# Fitting a nanobody to a Vibrio SMI1/KNR4 family protein

Our surface is a patch of strands and loops on an SMI1/KNR4 family protein from Vibrio. It mixes hydrophobic side chains, acidic groups and exposed backbone, and a nanobody covers it with all three binding loops, CDR1 to CDR3.

Here is the target: MNKLLKLIAENQADTLPATEERITQAESDLGITFTDEYHSYLKNVGVLSFGFVETYGLGVPDTSFLNIVNALSEFRAINNFPLSMVPIADIGDGHYYMYDNRTQNIVVVSLPGIGIKIICSDLEAFLIDLTFN

And here is the starting nanobody: EVQLQESGGGLVQAGGSLRLSCAASGRSIINYVMGWFRQAPGKEREFVAEIGGARDRTYYADSVKGRFTISRDNAKNTVYLQMNSLKPEDTAVYYCAARRRLSDEYEYWGQGTQVTVSS

Structure prediction before any mutation:
């Protein structure tokens, strides 16, 4: 996350990094083993807010719409929603960027029909492009 | 370093309408939550409305829901409060304020504009 963190500082973007305890609790609550890449995002960034971008994550209050445990309780109510998926950002009109902890892919998920399109597999590069390009 | 300047206050009869503006300078308001607060004589400053986030989420105090509308124009760096169906209890000095999206504390404040609602 070093390149992303540099750009966050340079642009004065907002973040709320999560504690290890909250990350471990979220893994338990969601039944997901986070990848090292996604864990690093949660620990070093947590959530990212800049311009038209607000990301999902941890570090925010449990009641926040950006909290992944809170948000996934709603997504998982949709039949056949993949349990390894966590949201990254709301695109609008039922489309979301999501991270798949099983495959390490970043995808677009189209709801409610659960259409999935793979975008890339580098979370740091994706977040840089989404937020600062 | 965000400077805020309110305008559009005045005297209006009950049932009438006013539109307040808040011109911001120094920084772009896109990265802030912008809010309106008011303070009546002898009372504590109270929250009225706020707008912010990537999708311009709005929140209102119960006392103004359905009557007041907050909006913003990021290109003009300006926030608006449309006040309809005004009541004498809406009489107050109205303040524009700004906070960072992930903070719950408003950091920057305008000087205020007087709104007086006569019966």
């Amino acid at each position: 996350m070093n390149k992303l963190l540099k750009l966050i500082a340079e642009n004065q973007a907002d973040t709320l990094p999560a504690t290890e305890e909250r990350i471990t609790q979220a893994e338990s609550d969601l039944g997901i083993t986070f990848t090292d890449e996604y864990h690093s995002y949660l620990k070093n960034v947590g959530v990212l807010s800049f311009g038209f971008v607000e990301t999902y994550g941890l570090g925010v209050p449990d009641t926040s719409f950006l909290n992944i445990v809170n948000a996934l309780s709603e997504f998982r109510a949709i039949n056949n929603f993949p349990l390894s998926m966590v949201p990254i950002a709301d695109i609008g009109d039922g489309h979301y960027y999501m991270y798949d902890n099983r495959t390490q892919n970043i995808v677009v998920v189209s709801l409610p029909g659960i259409g999935i399109k793979i975008i890339c597999s580098d979370l740091e590069a994706f977040l840089i492009d989404l937020t600062f390009n | 370093e965000v400077q805020l300047q309110e305008s559009g206050g005045g005297l209006v009869q009950a049932g009438g309408s006013l539109r307040l503006s808040c011109a911001a300078s120094g920084r772009s308001i896109i990265n802030y939550v912008m809010g309106w607060f008011r303070q009546a004589p002898g009372k504590e400053r109270e929250f009225v409305a706020e707008i912010g986030g990537a999708r311009d989420r709005t929140y209102y105090a119960d006392s103004v829901k359905g009557r007041f509308t907050i909006s913003r124009d990021n290109a003009k760096n300006t926030v608006y409060l449309q006040m309809n169906s005004l009541k004498p209890e809406d009489t107050a000095v109205y303040y524009c304020a700004a906070r960072r999206r992930l903070s719950d504390e408003y950091e920057y404040w305008g000087q205020g504009t007087q709104v007086t609602v006569s019966s």

No affinity experiment backs what follows: structures and outcomes alike are predictions. Numbering runs sequentially along each chain, without an antibody scheme, and residues belong to the nanobody unless assigned to the target. Each mutant is built from, and compared with, the best design so far, the incumbent.

## 1. Asn31→His + Leu102→Phe

We begin with Asn31→His + Leu102→Phe, and predicted affinity rises. In CDR3, leucine rests against target Asp14, Thr15, Leu16, Val47 and Ser49. Phenylalanine keeps these and reaches target Leu48, Val60 and Leu66, plausibly filling a largely hydrophobic site more completely. In CDR1, histidine retains the hydrogen bond to the target's Gly51 backbone and adds packing against its Phe50. Either substitution could be responsible, and both carry forward.

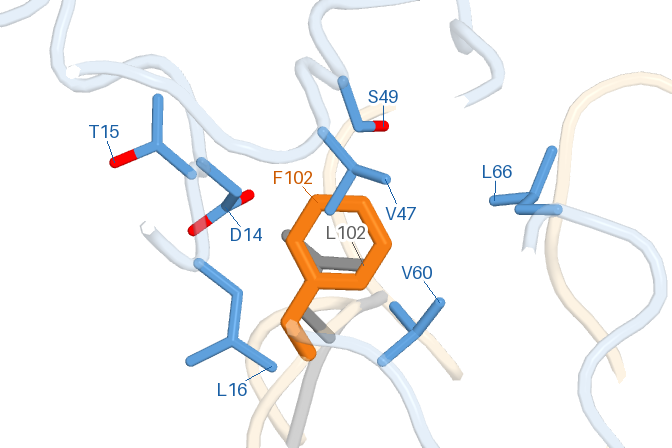
Leu102→Phe, old side chain gray and new orange, with target residues including Leu16, Val47, Val60 and Leu66 in blue. Only one of the repeated predictions is pictured each time, with dashes for its possible hydrogen bonds; a bond that most other predictions lack is treated as absent in the text.

## 2. Arg100→Gln + Phe102→Leu

Arg100→Gln + Phe102→Leu gives a large predicted loss, with no reliable bound arrangement. In the incumbent's CDR3, Arg100 forms a salt bridge with target Asp14 and hydrogen-bonds to the target's Gln12 backbone. Glutamine lacks the charge and leucine the ring's reach, so neighboring anchors may weaken together.

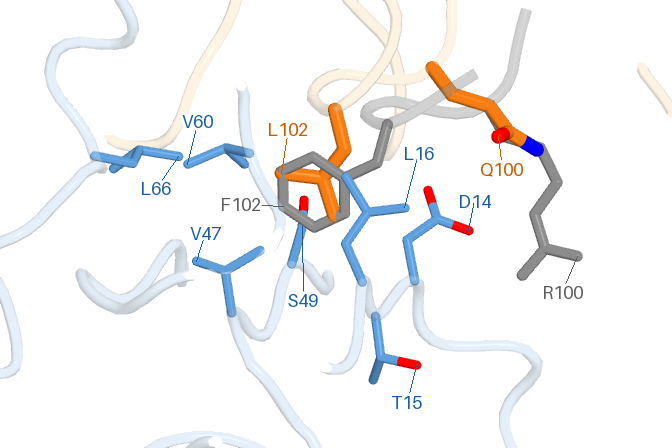
Arg100→Gln + Phe102→Leu near target Asp14, Leu16 and Val47.

## 3. Arg57→Met + Arg101→Thr

With Arg57→Met + Arg101→Thr, predicted affinity falls sharply, and the nanobody cannot be placed with confidence. Arg57, in CDR2, lies against target Phe65. Arg101, in CDR3, hydrogen-bonds to the target's Ser49 and Gly51 backbone and pairs with its Glu54. Threonine is uncharged and probably too short to do this, though methionine may also contribute.

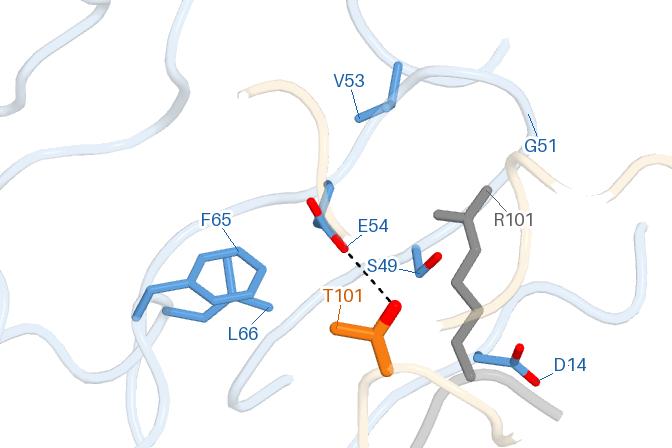
Arg101→Thr beside target Ser49, Gly51 and Glu54.

## 4. Arg55→His + Arg57→Ile

The CDR2 mutant Arg55→His + Arg57→Ile is far inferior by the score. Its own contacts are uncertain, but the incumbent's Arg55 makes a salt bridge with target Asp90, which a shorter, mostly neutral histidine is unlikely to sustain. Isoleucine may also fit less well against target Phe65.

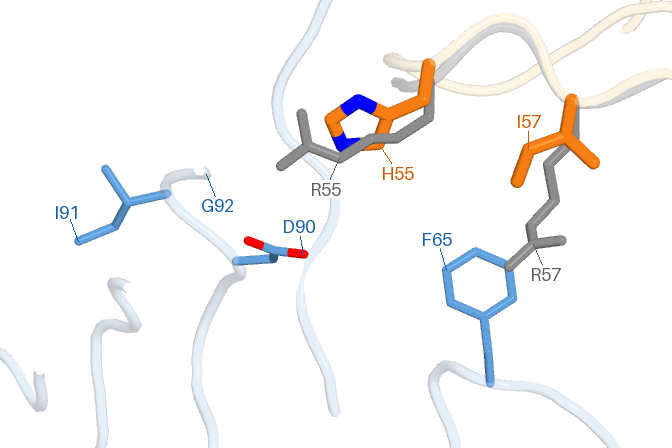
Arg55→His + Arg57→Ile laid onto the earlier pose, near target Phe65 and Asp90.

## 5. Val33→Ala + Ala54→Ser

Val33→Ala + Ala54→Ser leaves predicted affinity about level. Position 33 in CDR1 has no lasting target contact either way. In CDR2, serine loses alanine's packing against target Glu54 but keeps the hydrogen bond to it. That bond comes from the nanobody's backbone, which may explain the tolerance. The incumbent stays.

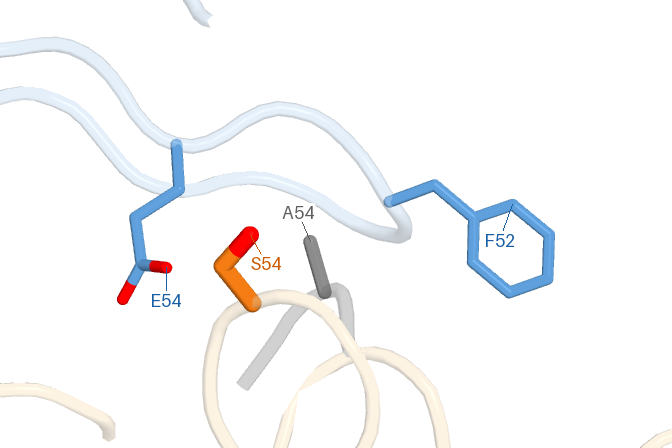
Ala54→Ser beside target Phe52 and Glu54.

## 6. Gly53→Ser + Phe102→Asp

Now take Gly53→Ser + Phe102→Asp: predicted affinity is much lower, and no convincing complex emerges. Aspartate would bring negative charge into the ring's hydrophobic site, next to target Asp14, probably paying for both lost hydration and repulsion. Gly53 only grazes target Glu54, but a side chain there could reshape CDR2.

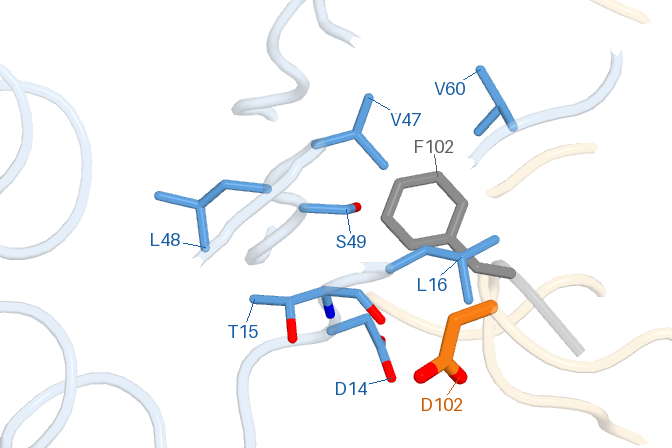
Phe102→Asp laid onto the earlier pose, among target Asp14, Leu16 and Val47.

## 7. Arg101→Lys + Glu105→Thr

From Arg101→Lys + Glu105→Thr we get a predicted gain. Lysine keeps the hydrogen bonds to target Ser49 and Gly51, gives up the salt bridge to target Glu54, and settles against target Asp14. Position 105 makes no steady contact before or after, although shedding a negative charge might suit this acidic surface. The contacts don't clearly explain the gain. This mutant becomes the incumbent.

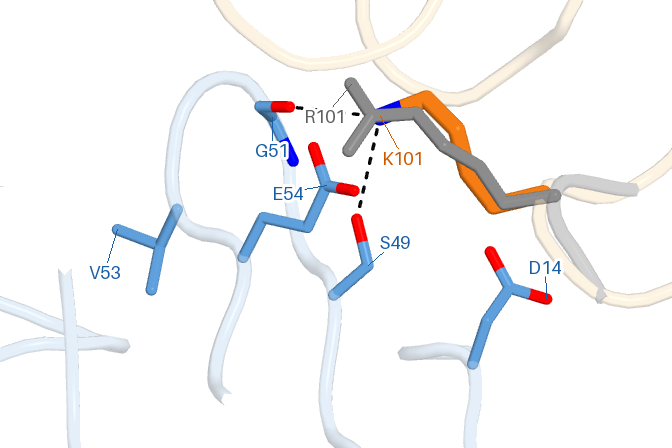
Arg101→Lys with target Asp14, Ser49, Gly51 and Glu54.

## 8. His31→Gly + Ala54→Ser

His31→Gly + Ala54→Ser produces a steep predicted loss and leaves the binding mode unresolved. Because Ser54 is tolerated in mutant 5, suspicion falls on glycine. It removes the ring that meets target Phe50 and may loosen CDR1 as well.

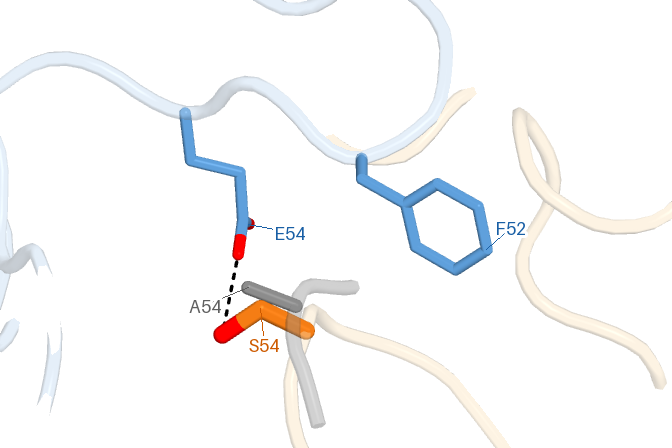
Ala54→Ser next to target Phe52 and Glu54.

## 9. His31→Asn + Ala54→Lys + Phe102→Ala

For His31→Asn + Ala54→Lys + Phe102→Ala, predicted affinity falls a long way, with no dependable placement. Alanine cannot span the site that Phe102 fills, and asparagine probably surrenders the packing on target Phe50. Lysine might seem a natural partner for target Glu54, but we cannot read its effect in this company.

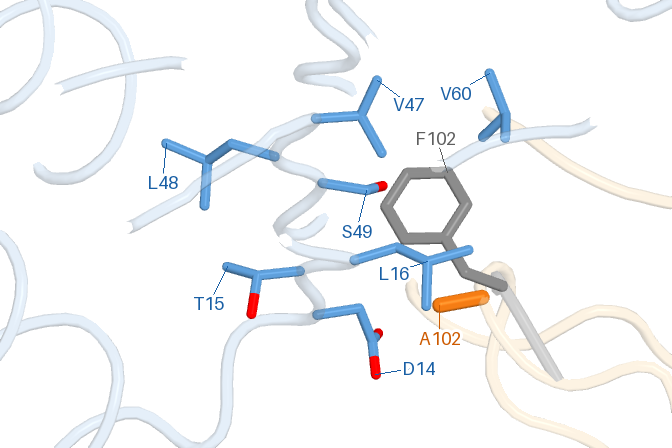
Phe102→Ala laid onto the earlier pose, with target Leu16, Val47 and Val60.

## 10. Ala54→Asn + Arg100→Lys + Lys101→Thr

Ala54→Asn + Arg100→Lys + Lys101→Thr is greatly inferior by the score, and its interface is uncertain. Lys100 preserves the charge but may miss arginine's hydrogen bonds to the target backbone at Gln12 and Ala13. Thr101 again looks too short to reach target Ser49 and Gly51, while Asn54 adds bulk beside target Glu54. Any of these could matter.

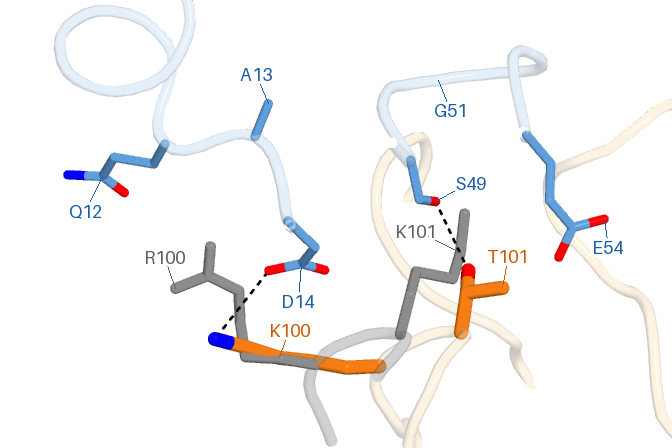
Arg100→Lys + Lys101→Thr near target Gln12, Asp14, Ser49 and Gly51.

## 11. Arg57→Pro + Arg100→Ile

After Arg57→Pro + Arg100→Ile, predicted affinity is far lower, and we have no trustworthy complex to inspect. In this incumbent both arginines form salt bridges, Arg57 with target Glu54 and Arg100 with target Asp14. Neither replacement can pair with an acid, and proline may also distort CDR2.

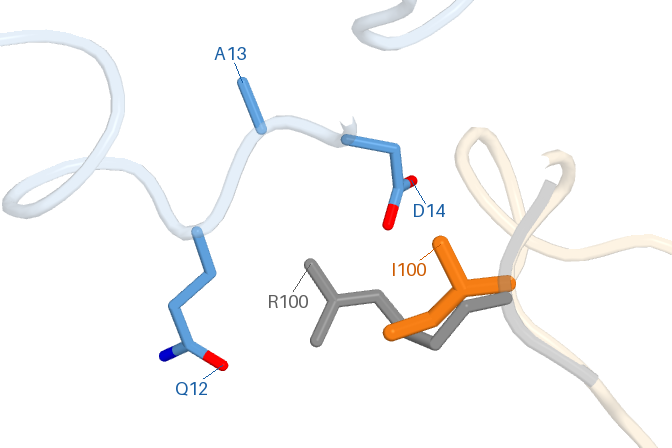
Arg100→Ile laid onto the earlier pose, beside target Gln12, Ala13 and Asp14.

## 12. Arg55→Tyr + Arg57→His

Arg55→Tyr + Arg57→His brings a predicted loss. Histidine still leans on target Phe65, but the salt bridge to target Glu54 is gone, and tyrosine merely brushes target Asp90, where Arg55 has a charge pair. Rings at these two positions apparently do not make up for the missing charges.

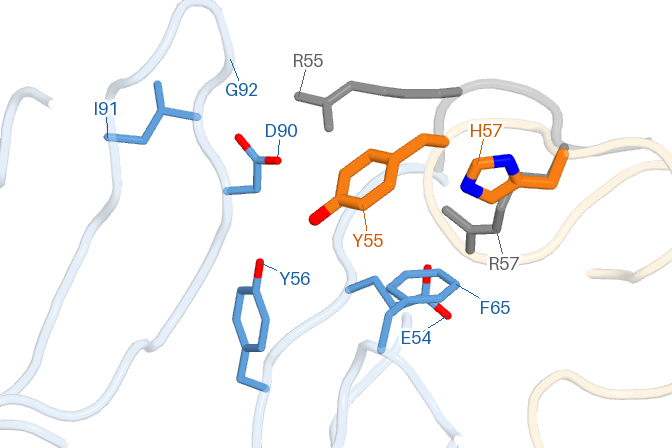
Arg55→Tyr + Arg57→His with target Glu54, Phe65 and Asp90.

## 13. Arg27→Lys + Phe102→Val

With Arg27→Lys + Phe102→Val, predicted affinity falls steeply, and the bound geometry is in doubt. Arg27, in CDR1, hydrogen-bonds to the target backbone at Asn11 and Gln12, a pattern that lysine's compact tip may not reproduce. Valine is hydrophobic but probably leaves much of the ring's site empty.

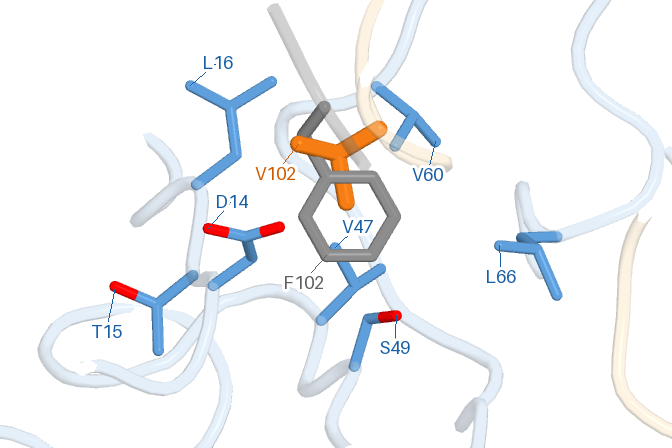
Phe102→Val among target Leu16, Val47, Val60 and Leu66.

## 14. Arg27→Gly + Arg55→Leu

Arg27→Gly + Arg55→Leu is a large predicted loss, and this time we can follow the contacts. Glycine lets go of the target backbone at Asn11 and Gln12. Leucine touches target Asp90 but cannot form the salt bridge. Even the unchanged Phe102 loses target Val60, suggesting that these polar contacts help seat the ring.

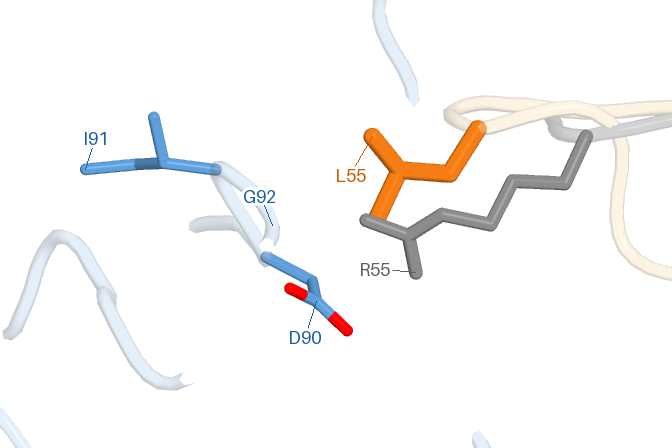
Arg55→Leu beside target Asp90, Ile91 and Gly92.

## 15. Ala54→His + Arg55→Lys + Asp56→Ser

Ala54→His + Arg55→Lys + Asp56→Ser is superior by the score. Like alanine, histidine contacts and hydrogen-bonds to target Glu54, but it also reaches target Phe65. Lysine preserves the salt bridge with target Asp90. Serine skims target Phe52 and replaces an acid that has no steady contact. Added packing and less negative charge may outweigh the loss of Arg57's salt bridge to target Glu54. All three substitutions enter the incumbent, their contributions unseparated.

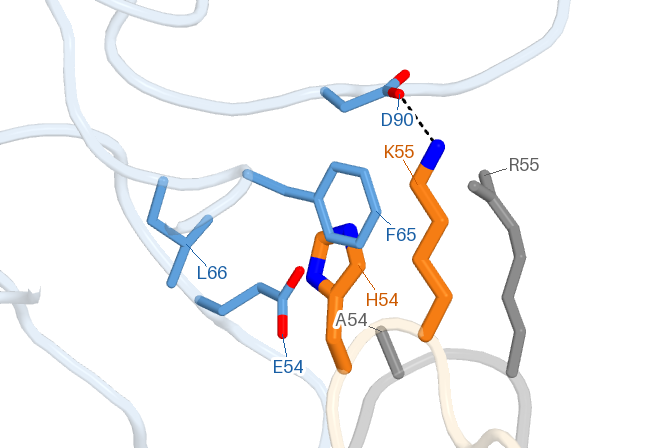
Ala54→His + Arg55→Lys near target Glu54, Phe65 and Asp90, with the old binder laid onto the new pose.

## 16. Ile30→Ser + Phe102→Leu

For Ile30→Ser + Phe102→Leu, predicted affinity is much lower. In CDR1, Ile30 covers target Gly51 and Phe52, and serine keeps only the latter. Leucine withdraws from target Leu48, Val60 and Leu66, mirroring mutant 1. His54, Arg100 and Lys101 also shed contacts, although His31 gains packing on target Gly51. The smaller side chains seem to loosen the wider interface.

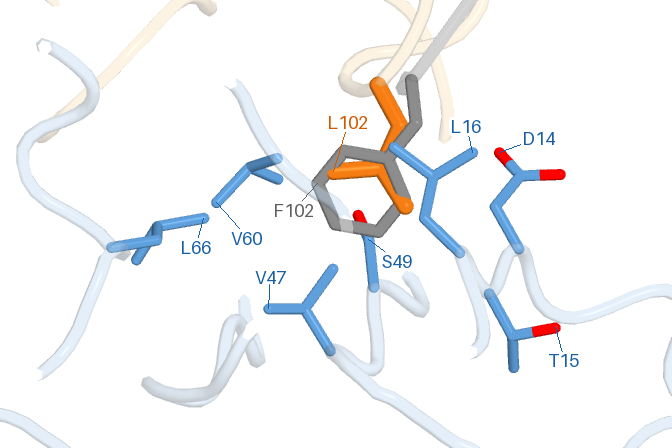
Phe102→Leu with target Leu16, Val47, Val60 and Leu66.

## 17. His54→Gln + Ser56→Gly

His54→Gln + Ser56→Gly is inferior by the score. Glutamine leaves target Glu54, hydrogen-bonding instead to the target's Ser64 and Phe65 backbone and lying against its Phe65 and Leu66. Glycine loses the light touch on target Phe52. The new bonds may not repay the departure from the acid, or glycine may make CDR2 too flexible.

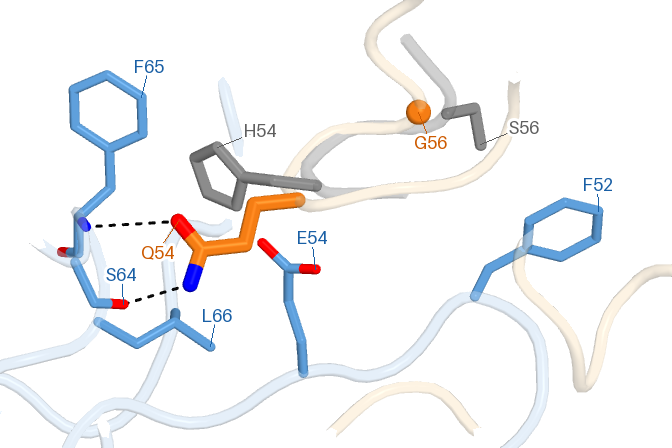
His54→Gln + Ser56→Gly near target Phe52, Glu54, Ser64 and Phe65.

## 18. Arg27→Ile + Ser56→Arg

Arg27→Ile + Ser56→Arg yields a heavy predicted loss, without a credible bound position. Isoleucine's side chain cannot donate arginine's hydrogen bonds to target Asn11 and Gln12, and a bulky Arg56 might crowd target Phe52. The incumbent stands.

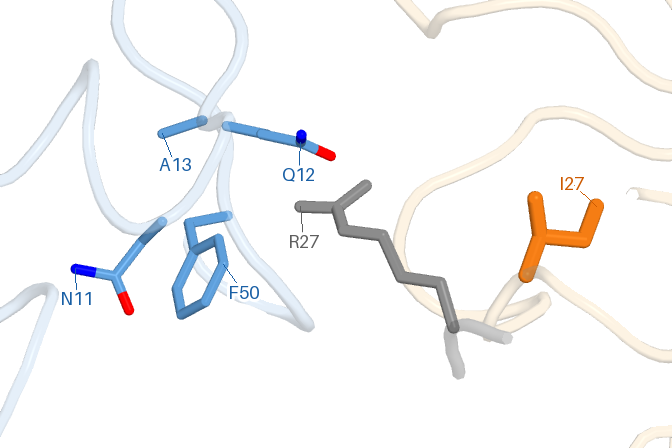
Arg27→Ile beside target Asn11, Gln12, Ala13 and Phe50.

## What this target wants

The overall best is mutant 15, far superior to the start by the score and with a confidently predicted interface. It carries Asn31→His + Ala54→His + Arg55→Lys + Asp56→Ser + Arg101→Lys + Leu102→Phe + Glu105→Thr.

Here is its sequence: EVQLQESGGGLVQAGGSLRLSCAASGRSIIHYVMGWFRQAPGKEREFVAEIGGHKSRTYYADSVKGRFTISRDNAKNTVYLQMNSLKPEDTAVYYCAARRKFSDTYEYWGQGTQVTVSS

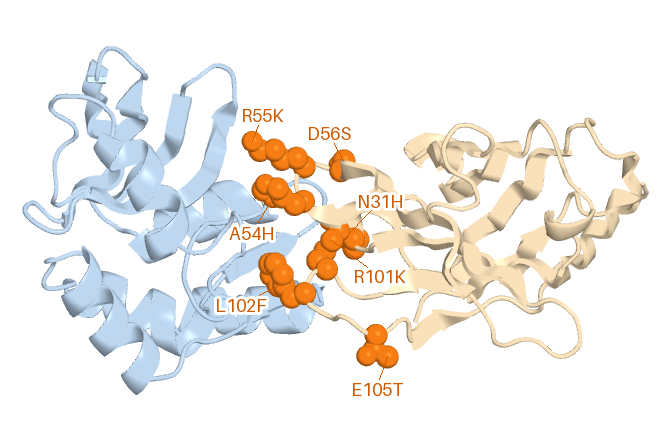
The final complex, target pale blue and nanobody pale orange, with side chains that differ from the start as orange spheres.

Every mutant combines substitutions, so preferences at single positions remain inferences. The predictions favor a large hydrophobic ring, phenylalanine, at 102, filling the site around target Leu16, Val47, Val60 and Leu66. They favor further packing from Ile30 and His31 along target Phe50 to Phe52, and a histidine at 54 that meets both target Glu54 and Phe65.

Around that packing, they favor long, positive hydrogen-bond donors: Arg27 for the target backbone at Asn11 and Gln12, Arg100 for target Asp14, and lysine or arginine both at 55, facing target Asp90, and at 101, near target Ser49 and Gly51. Arg57 is worth retaining, though its role is less clear.

They argue against a smaller or acidic residue at 102, against trimming 30 or 31 to a tiny residue, and against neutral replacements for those basic side chains. In short, the predictions favor a binder that fills the hydrophobic site and meets the surrounding acids and backbone with positive charge.